Engineering a nanobody against a DUF559 domain-containing protein

The surface covered by this nanobody combines a helical face with a neighbouring stretch of β-strand. It belongs to a DUF559 domain-containing protein from the bacterial candidate phyla, and the sequence shown may be one domain of that protein. Every structure and outcome described here is a computational prediction rather than a measurement.

Target sequence: MTKIYARKDRKIIRNKLRQNMTKSETVFWKYAKRKNLGYLFRRQYSIGKYIVDFYCPALKLIIEIDGITHLDEDVYNNDVIRQKYLENLGHKILRFKSEEILLNLHAVLENLSIYLKEREKQLQTSASPLPSLRRSGTSS

Starting nanobody: DVQLQASGGGSVQAGGSLRLSCVASQNISRFLLLGWYRQVPGSQRERVALIFNRAPLYAGSVEGRFTISRDNAKNSIYLQMNNLKPEDSAVYYCRAQSSSAYWGQGTQVTVSS

This is the structural model for those sequences.
């Protein structure tokens, strides 16, 4: 981008878009905060150069609530690159449209609860033993 | 109304591979959750693999051996099954969910020791 500075109208537009998505993010957070889904979630978490909407460290799970701008066809290539980057770091990415959160929340939460438990099982079966496993036990 | 047609089942010796396919009568991009389930007679259907958008997830008993995928252009859901074991013998059902859940008719997988 060769524009001299980000214009005030662009900042206003980004703020407006964020406000429009805040409703669905607020609704989701109400059910995810304080380990209400059984796991700790963090908001607006940084992973490399990307910021993700919600992140569960224990499950290496990213949850994003996308408006139309996140999933429109004009950005598919960049979204593929971002998704590959995050997945190569070992993360799973779940994406919901705002409408799914606002209009179909109970189905989303029900399927999400299933997914969280299965993700936990997956990590337990593929993870190495805890780092405390020493080869000889003599370096304590 | 969505019709799901499952295929690709058959008989195979332990250690073998099969690829299951499930073709939808409508565009599968409409569905939030796609999956494969299996059932042994007299038991409830159990989840084998899910794909939630682009995030696949597997039952522990099949992790590392099975791969779920989707091809929106072919309206198809796949299950690649490798290193099959006798305990994988079952009828396999594909499932697609939007506001309602839709099931395929099932395809038999038989793994002999």
């Amino acid at each position: 981008m060769t524009k001299i500075y980000a214009r005030k109208d662009r900042k206003i537009i980004r703020n407006k878009l964020r406000q429009n998505m805040t409703k669905s993010e607020t609704v989701f957070w109400k059910y995810a905060k304080r380990k209400n889904l059984g796991y700790l979630f963090r908001r607006q978490y940084s992973i490399g150069k990307y910021i993700v909407d919600f992140y569960c460290p224990a499950l290496k799970l990213i949850i994003e609530i996308d408006g139309i701008t996140h999933l429109d066809e004009d950005v598919y290539n960049n979204d593929v690159i971002r998704q590959k980057y995050l997945e190569n770091l070992g993360h799973k990415i779940l994406r919901f449209k705002s409408e799914e959160i606002l209009l179909n929340l109970h189905a989303v939460l029900e399927n999400l609860s299933i997914y969280l438990k299965e993700r936990e099982k997956q990590l337990q079966t593929s993870a190495s033993p805890l780092p405390s496993l020493r080869r000889s036990g003599t370096s304590s | 109304d969505v019709q799901l047609q499952a295929s690709g089942g058959g008989s195979v010796q332990a250690g073998g591979s099969l690829r299951l396919s499930c073709v939808a009568s409508q565009n599968i991009s409409r569905f939030l959750l796609l999956g494969w389930y299996r059932q042994v007679p007299g038991s409830q259907r159990e989840r084998v693999a899910l794909i939630f958008n682009r995030a696949p997830l597997y039952a522990g008993s099949v992790e590392g051996r099975f791969t779920i995928s989707r091809d929106n252009a072919k309206n198809s859901i796949y299950l690649q099954m490798n290193n099959l074991k006798p305990e994988d013998s079952a009828v396999y059902y594909c499932r697609a969910q939007s506001s309602s859940a839709y099931w395929g008719q099932g395809t038999q997988v038989t793994v002999s020791s």

Residues are numbered sequentially along each chain, without an antibody numbering scheme. All mutations are in the nanobody, and each mutant is compared with the parent sequence, the best design up to that point.

Mutant 1. Glycine takes the place of Phe52, a CDR2 residue that packs against target Leu94, Phe96 and Tyr115. The mutant scores below the parent and has no reliable predicted pose. Removing the side chain probably leaves this hydrophobic patch uncovered.

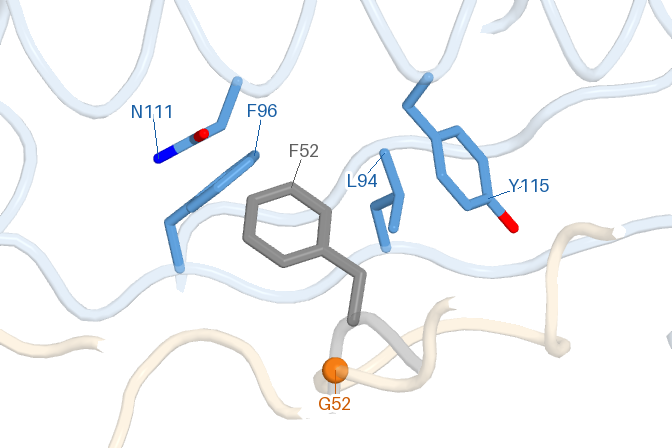
Glycine in place of Phe52, overlaid on the parent pose near target Leu94, Phe96 and Tyr115, with the old side chain gray, the new residue orange and the target blue. Each close-up shows one of several predicted models, with close polar atoms joined by dashes; the text counts only contacts that most of the models share.

Mutant 2. Phenylalanine replaces Leu32 in CDR1, which only grazes target Glu100 and Val108. This scores below the parent, and its placement is uncertain. Such light contacts explain little, though a rigid ring may fit less well than leucine.

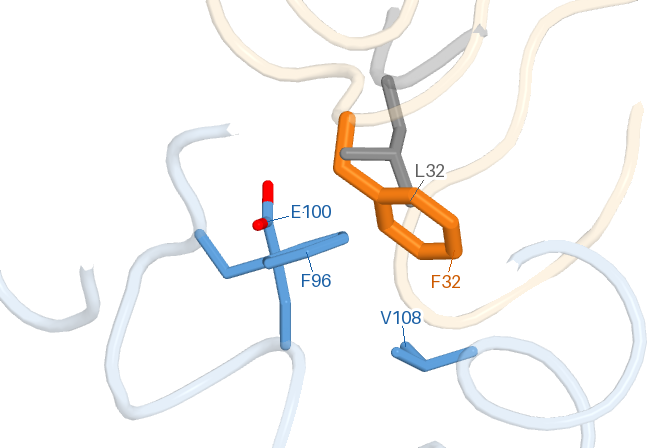
Phenylalanine in place of Leu32, near target Phe96, Glu100 and Val108.

Mutant 3. Phenylalanine in place of Leu32 is paired with glycine in place of Ala55, a CDR2 residue that brushes target Ile93, Leu94 and Tyr115. The pair scores below the parent, without a dependable pose. Phenylalanine is unfavorable alone, so the glycine's effect is unclear.

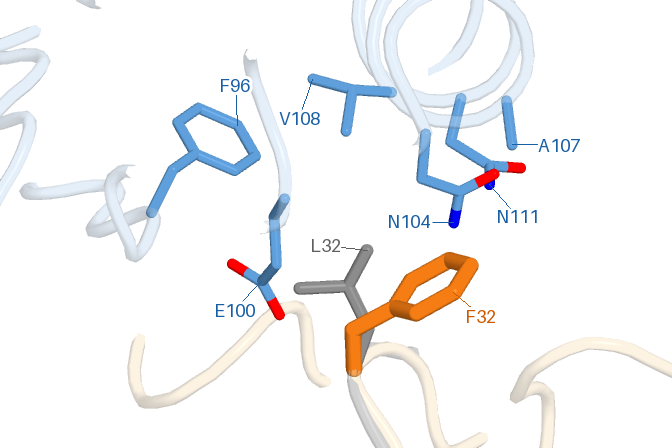
Phenylalanine in place of Leu32, overlaid on the parent pose near target Glu100, Val108 and Asn111.

Mutant 4. Phenylalanine stands in place of Leu50, which lightly touches target Ile114 from CDR2. The score is about level, and the parent is kept. The ring packs against target Tyr115 and Glu118, but the pose shifts, perhaps trading one fit for an equivalent one.

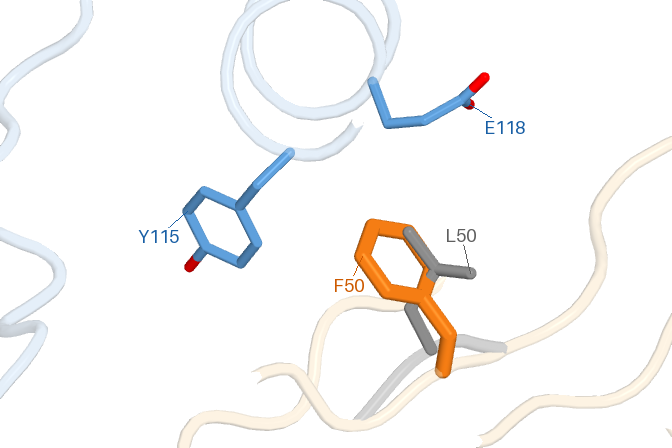
Phenylalanine in place of Leu50, near target Tyr115 and Glu118, with the parent overlaid on the new pose.

Mutant 5. Arginine replaces Leu32, at the edge of target Glu100 and Val108. The result scores below the parent, and no convincing pose emerges. Although arginine could in principle pair with the glutamate, a long, charged side chain seems to suit this spot poorly.

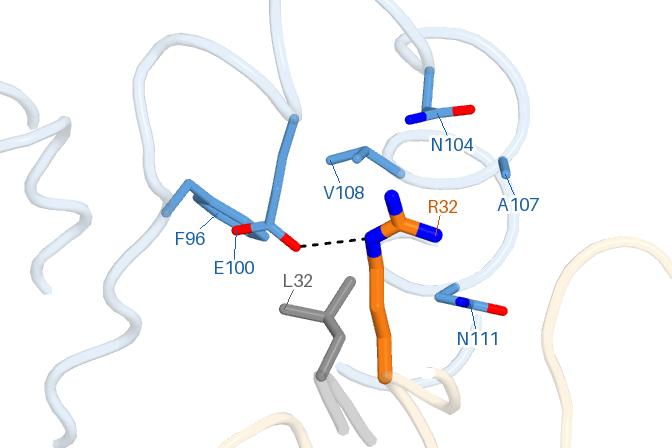
Arginine in place of Leu32, near target Glu100, Val108 and Asn111.

Mutant 6. Glutamate takes the place of Arg54 in CDR2, which lies close to the like charge of target Arg95. Threonine also replaces Ser99, a CDR3 residue with no persistent target contact. The mutant scores far above the parent and becomes the new parent sequence. Glu54 finds no steady partner and Thr99 just reaches target Ala107, while nanobody Gln97 gains a hydrogen bond to target Asn111. Relief of charge repulsion is a plausible cause, although this mutant cannot separate the two mutations.

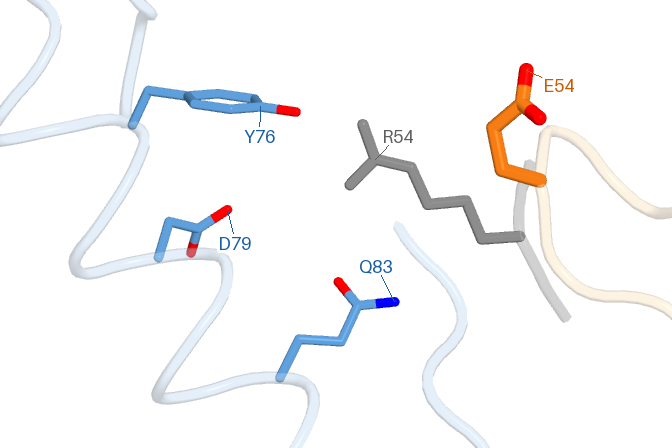
Glutamate in place of Arg54, with target Tyr76, Asp79 and Gln83.

Mutant 7. Asparagine replaces Leu32, which now packs against target Ala107, Val108 and Asn111. Leucine replaces Pro56 in CDR2, whose backbone hydrogen-bonds to target Lys92. Together they score far below the parent, leaving the pose unresolved. Lost hydrophobic packing, a loop loosened by losing proline, or both could be responsible.

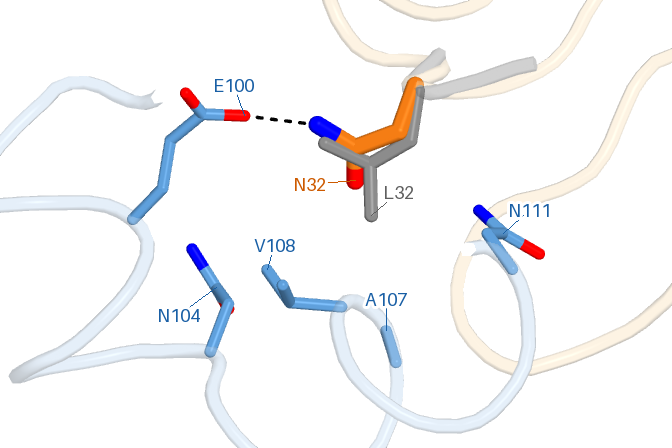
Asparagine in place of Leu32, near target Ala107, Val108 and Asn111.

Mutant 8. This CDR2 mutant has phenylalanine in place of Leu57 and leucine in place of Tyr58. Leu57 lies against target Lys92, Tyr115, Glu118 and Arg119, whereas Tyr58 only skims target Gln122. It scores far below the parent and cannot be placed with confidence. A ring may crowd the space Leu57 fills, but losing the tyrosine may matter too.

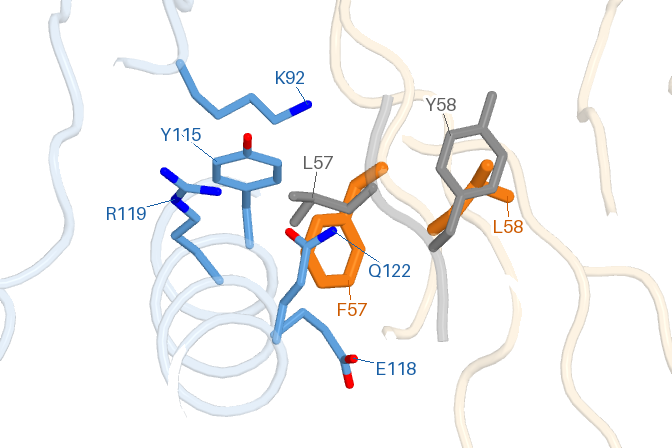
Phenylalanine and leucine in place of Leu57 and Tyr58, near target Tyr115, Glu118, Arg119 and Gln122.

Mutant 9. Histidine replaces Phe52, now nestled among target Leu94, Phe96, Asn111, Leu112 and Tyr115. Isoleucine replaces Pro56, the backbone partner of target Lys92. The score falls far below the parent's, with no trustworthy pose. A polar ring may suit the largely hydrophobic patch badly, and the loop may also need its proline.

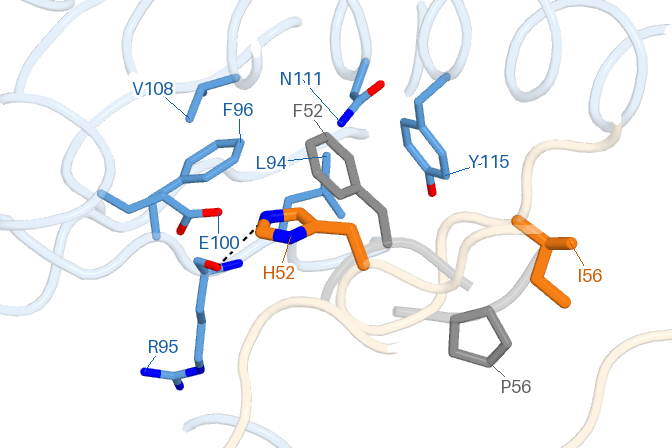
Histidine and isoleucine in place of Phe52 and Pro56, near target Leu94, Phe96 and Tyr115.

Mutant 10. Tyrosine takes the place of Leu32 against target Ala107, Val108 and Asn111, and aspartate replaces Thr99, which grazes target Ala107. This combination scores far below the parent, and its pose is uncertain. The ring may fit poorly, or the new negative charge may be unwelcome on a helix bearing target Glu110.

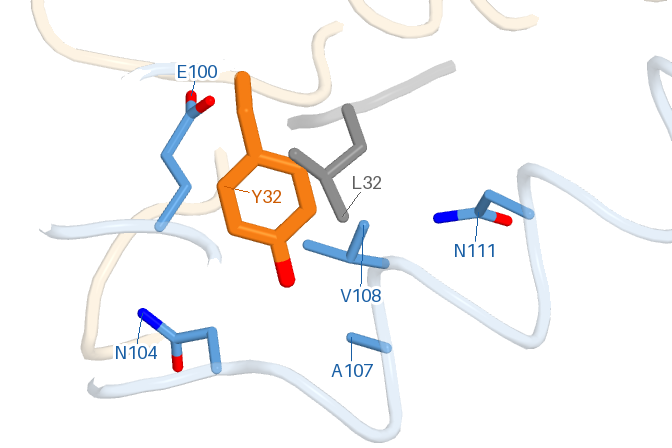
Tyrosine in place of Leu32, near target Ala107, Val108 and Asn111.

Mutant 11. Lysine replaces Gln97 in CDR3, which packs against target Asn111 and hydrogen-bonds to it. The mutant scores above the parent and is carried forward. Lys97 keeps both interactions, adds a salt bridge to target Glu110 and packs against target Ile114. Lysine probably suits the site because its hydrocarbon stem can lie along the helix while its charged tip reaches the glutamate.

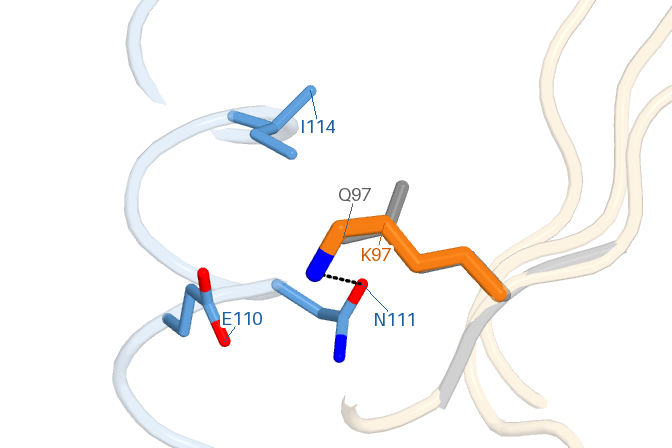
Lysine in place of Gln97, with target Glu110, Asn111 and Ile114.

Mutant 12. Phenylalanine replaces Leu32 beside target Ala107, Val108 and Asn111. Tyrosine replaces Asn53 in CDR2, which hydrogen-bonds to target Glu100 and the backbone of target Arg95. The pair scores below the parent. Phe32 keeps the leucine's contacts and adds target Glu100, while Tyr53 rests against target Arg95 and Phe96. However, the Asn53 hydrogen bonds disappear, as does the one from nanobody Lys97 to target Asn111. The added packing apparently does not repay these losses.

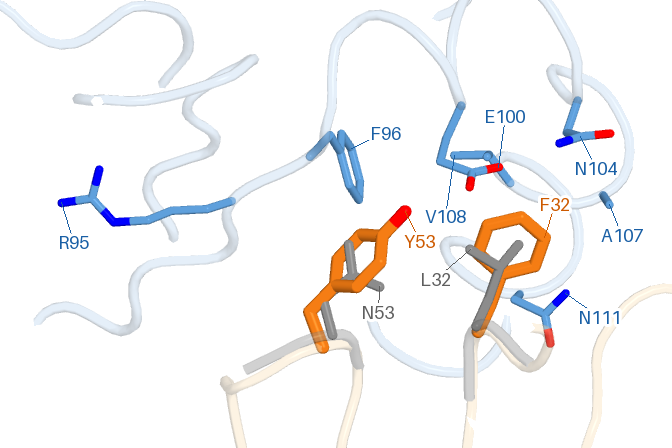
Phenylalanine and tyrosine in place of Leu32 and Asn53, near target Arg95, Phe96, Glu100 and Asn111.

Mutant 13. Serine returns in place of Thr99, which lightly touches target Ala107 and Glu110. The score is essentially unchanged, so threonine stays. Ser99 grazes the same residues and target Asn104. The methyl group seems unimportant, which points to the replacement of Arg54 as the main source of the gain in mutant 6.

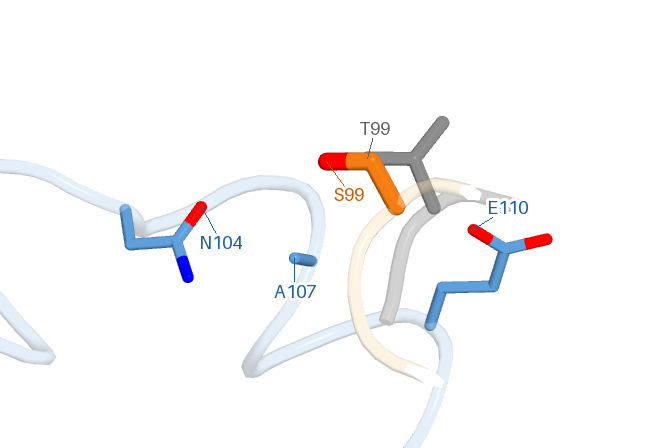
Serine in place of Thr99, near target Asn104, Ala107 and Glu110.

Mutant 14. Threonine replaces Ser98, a CDR3 residue whose backbone hydrogen-bonds to target Asn111. Mutant and parent score about alike, and the parent is retained. The bond persists, as expected for one that does not use the nanobody side chain.

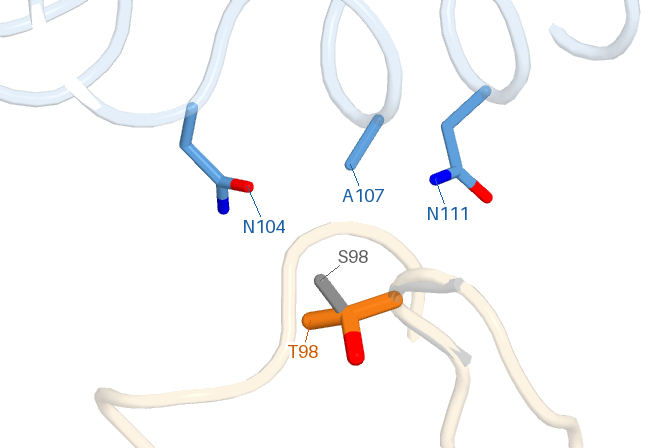
Threonine in place of Ser98, near target Asn104, Ala107 and Asn111.

Mutant 15. Leucine takes the place of Phe52 in the patch around target Leu94, Phe96 and Tyr115, and asparagine replaces Glu54, which has no steady contact. The mutant scores above the parent and succeeds it. Leu52 preserves the phenylalanine's contacts, so an aromatic ring appears unnecessary. Asn54 packs against target Arg95 and hydrogen-bonds to the backbone of target Ile93 and Arg95, while nanobody Ala55 gains packing against target Tyr115. An amide is well suited to pairing with a strand's backbone, but either mutation may contribute to the gain.

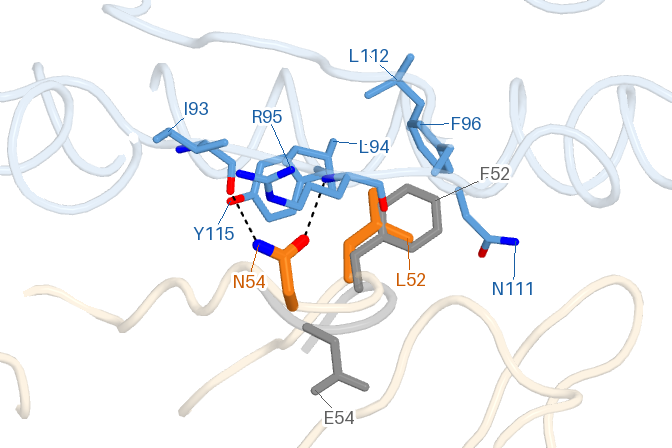
Leucine and asparagine in place of Phe52 and Glu54, near target Ile93, Leu94, Arg95, Phe96 and Tyr115.

Mutant 16. Proline replaces Asn54, which bonds to the target strand at Ile93 and Arg95. Tyrosine replaces Leu57, packed against target Lys92, Tyr115, Glu118 and Arg119. The result scores far below the parent and lacks a credible pose. Proline cannot donate hydrogen bonds, and a ring at position 57 may again be too bulky.

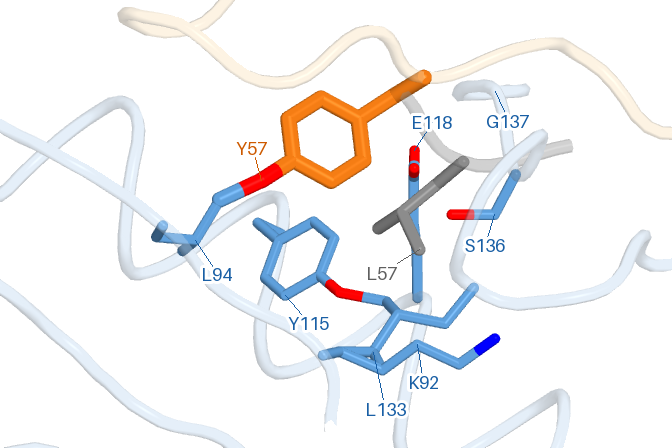
Tyrosine in place of Leu57, near target Lys92, Leu94, Tyr115 and Glu118.

Mutant 17. Glycine stands in place of Ala55, which packs against target Leu94 and Tyr115 and hydrogen-bonds to that tyrosine through its backbone. This scores below the parent. The hydrogen bond survives but the packing is lost, suggesting that even a methyl group fills useful space, and perhaps steadies the loop.

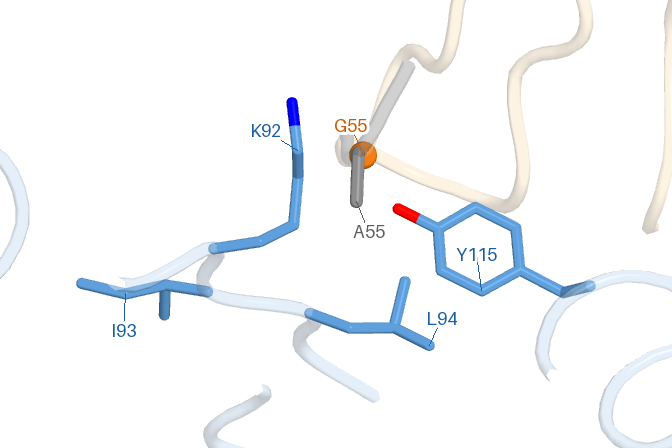
Glycine in place of Ala55, near target Leu94 and Tyr115.

Mutant 18. Arginine replaces Ser98, whose backbone bonds to target Asn111. It scores on a par with the parent, which is kept. Arg98 retains that bond and adds one to target Asn104, a gain possibly offset by the cost of ordering a flexible side chain.

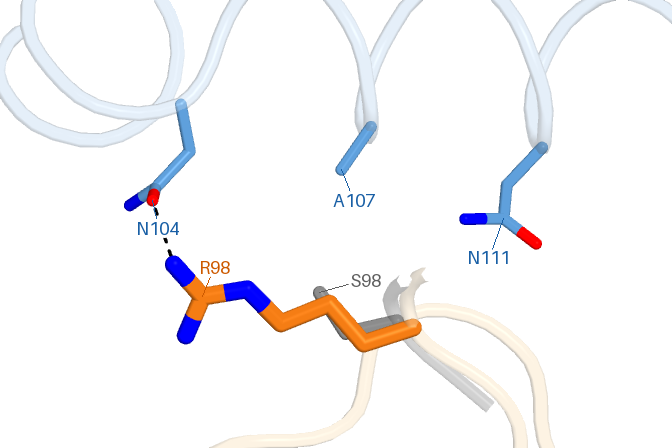
Arginine in place of Ser98, near target Asn104, Ala107 and Asn111.

The best design is mutant 15, which scores far above the starting nanobody and has a confidently predicted interface. It carries leucine in place of Phe52, asparagine in place of Arg54, lysine in place of Gln97 and threonine in place of Ser99.

Final nanobody: DVQLQASGGGSVQAGGSLRLSCVASQNISRFLLLGWYRQVPGSQRERVALILNNAPLYAGSVEGRFTISRDNAKNSIYLQMNNLKPEDSAVYYCRAKSTSAYWGQGTQVTVSS

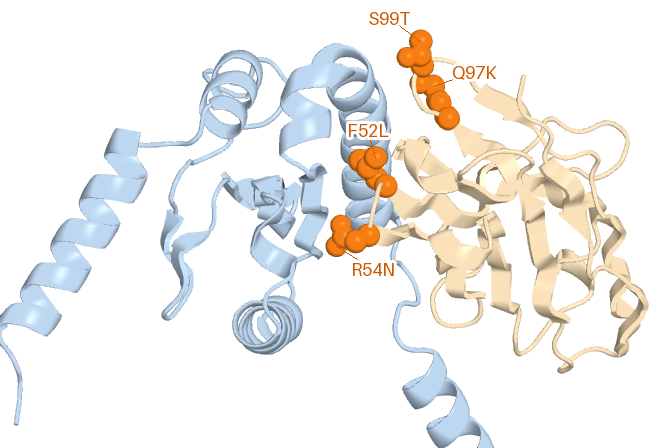
The final complex, with the target pale blue, the nanobody pale orange and the side chains that differ from the start as orange spheres.

Against this target, the predictions favor hydrophobic packing bordered by well-placed polar groups. In the nanobody, that means leucine or phenylalanine at 52 over target Leu94, Phe96 and Tyr115, alanine at 55, and leucine at 32 against target Ala107, Val108 and Asn111. Asparagines at 53 and 54 bond to the target strand, while lysine at 97 pairs with target Glu110 and Asn111. Pro56 and Leu57 are best kept, although they are changed only alongside other mutations. Positions 50 and 98 tolerate the substitutions tried, and 99 accepts serine or threonine. The predictions disfavor a positive charge at 54 beside target Arg95, glycine at 52 or 55, and aromatic or polar replacements for Leu32.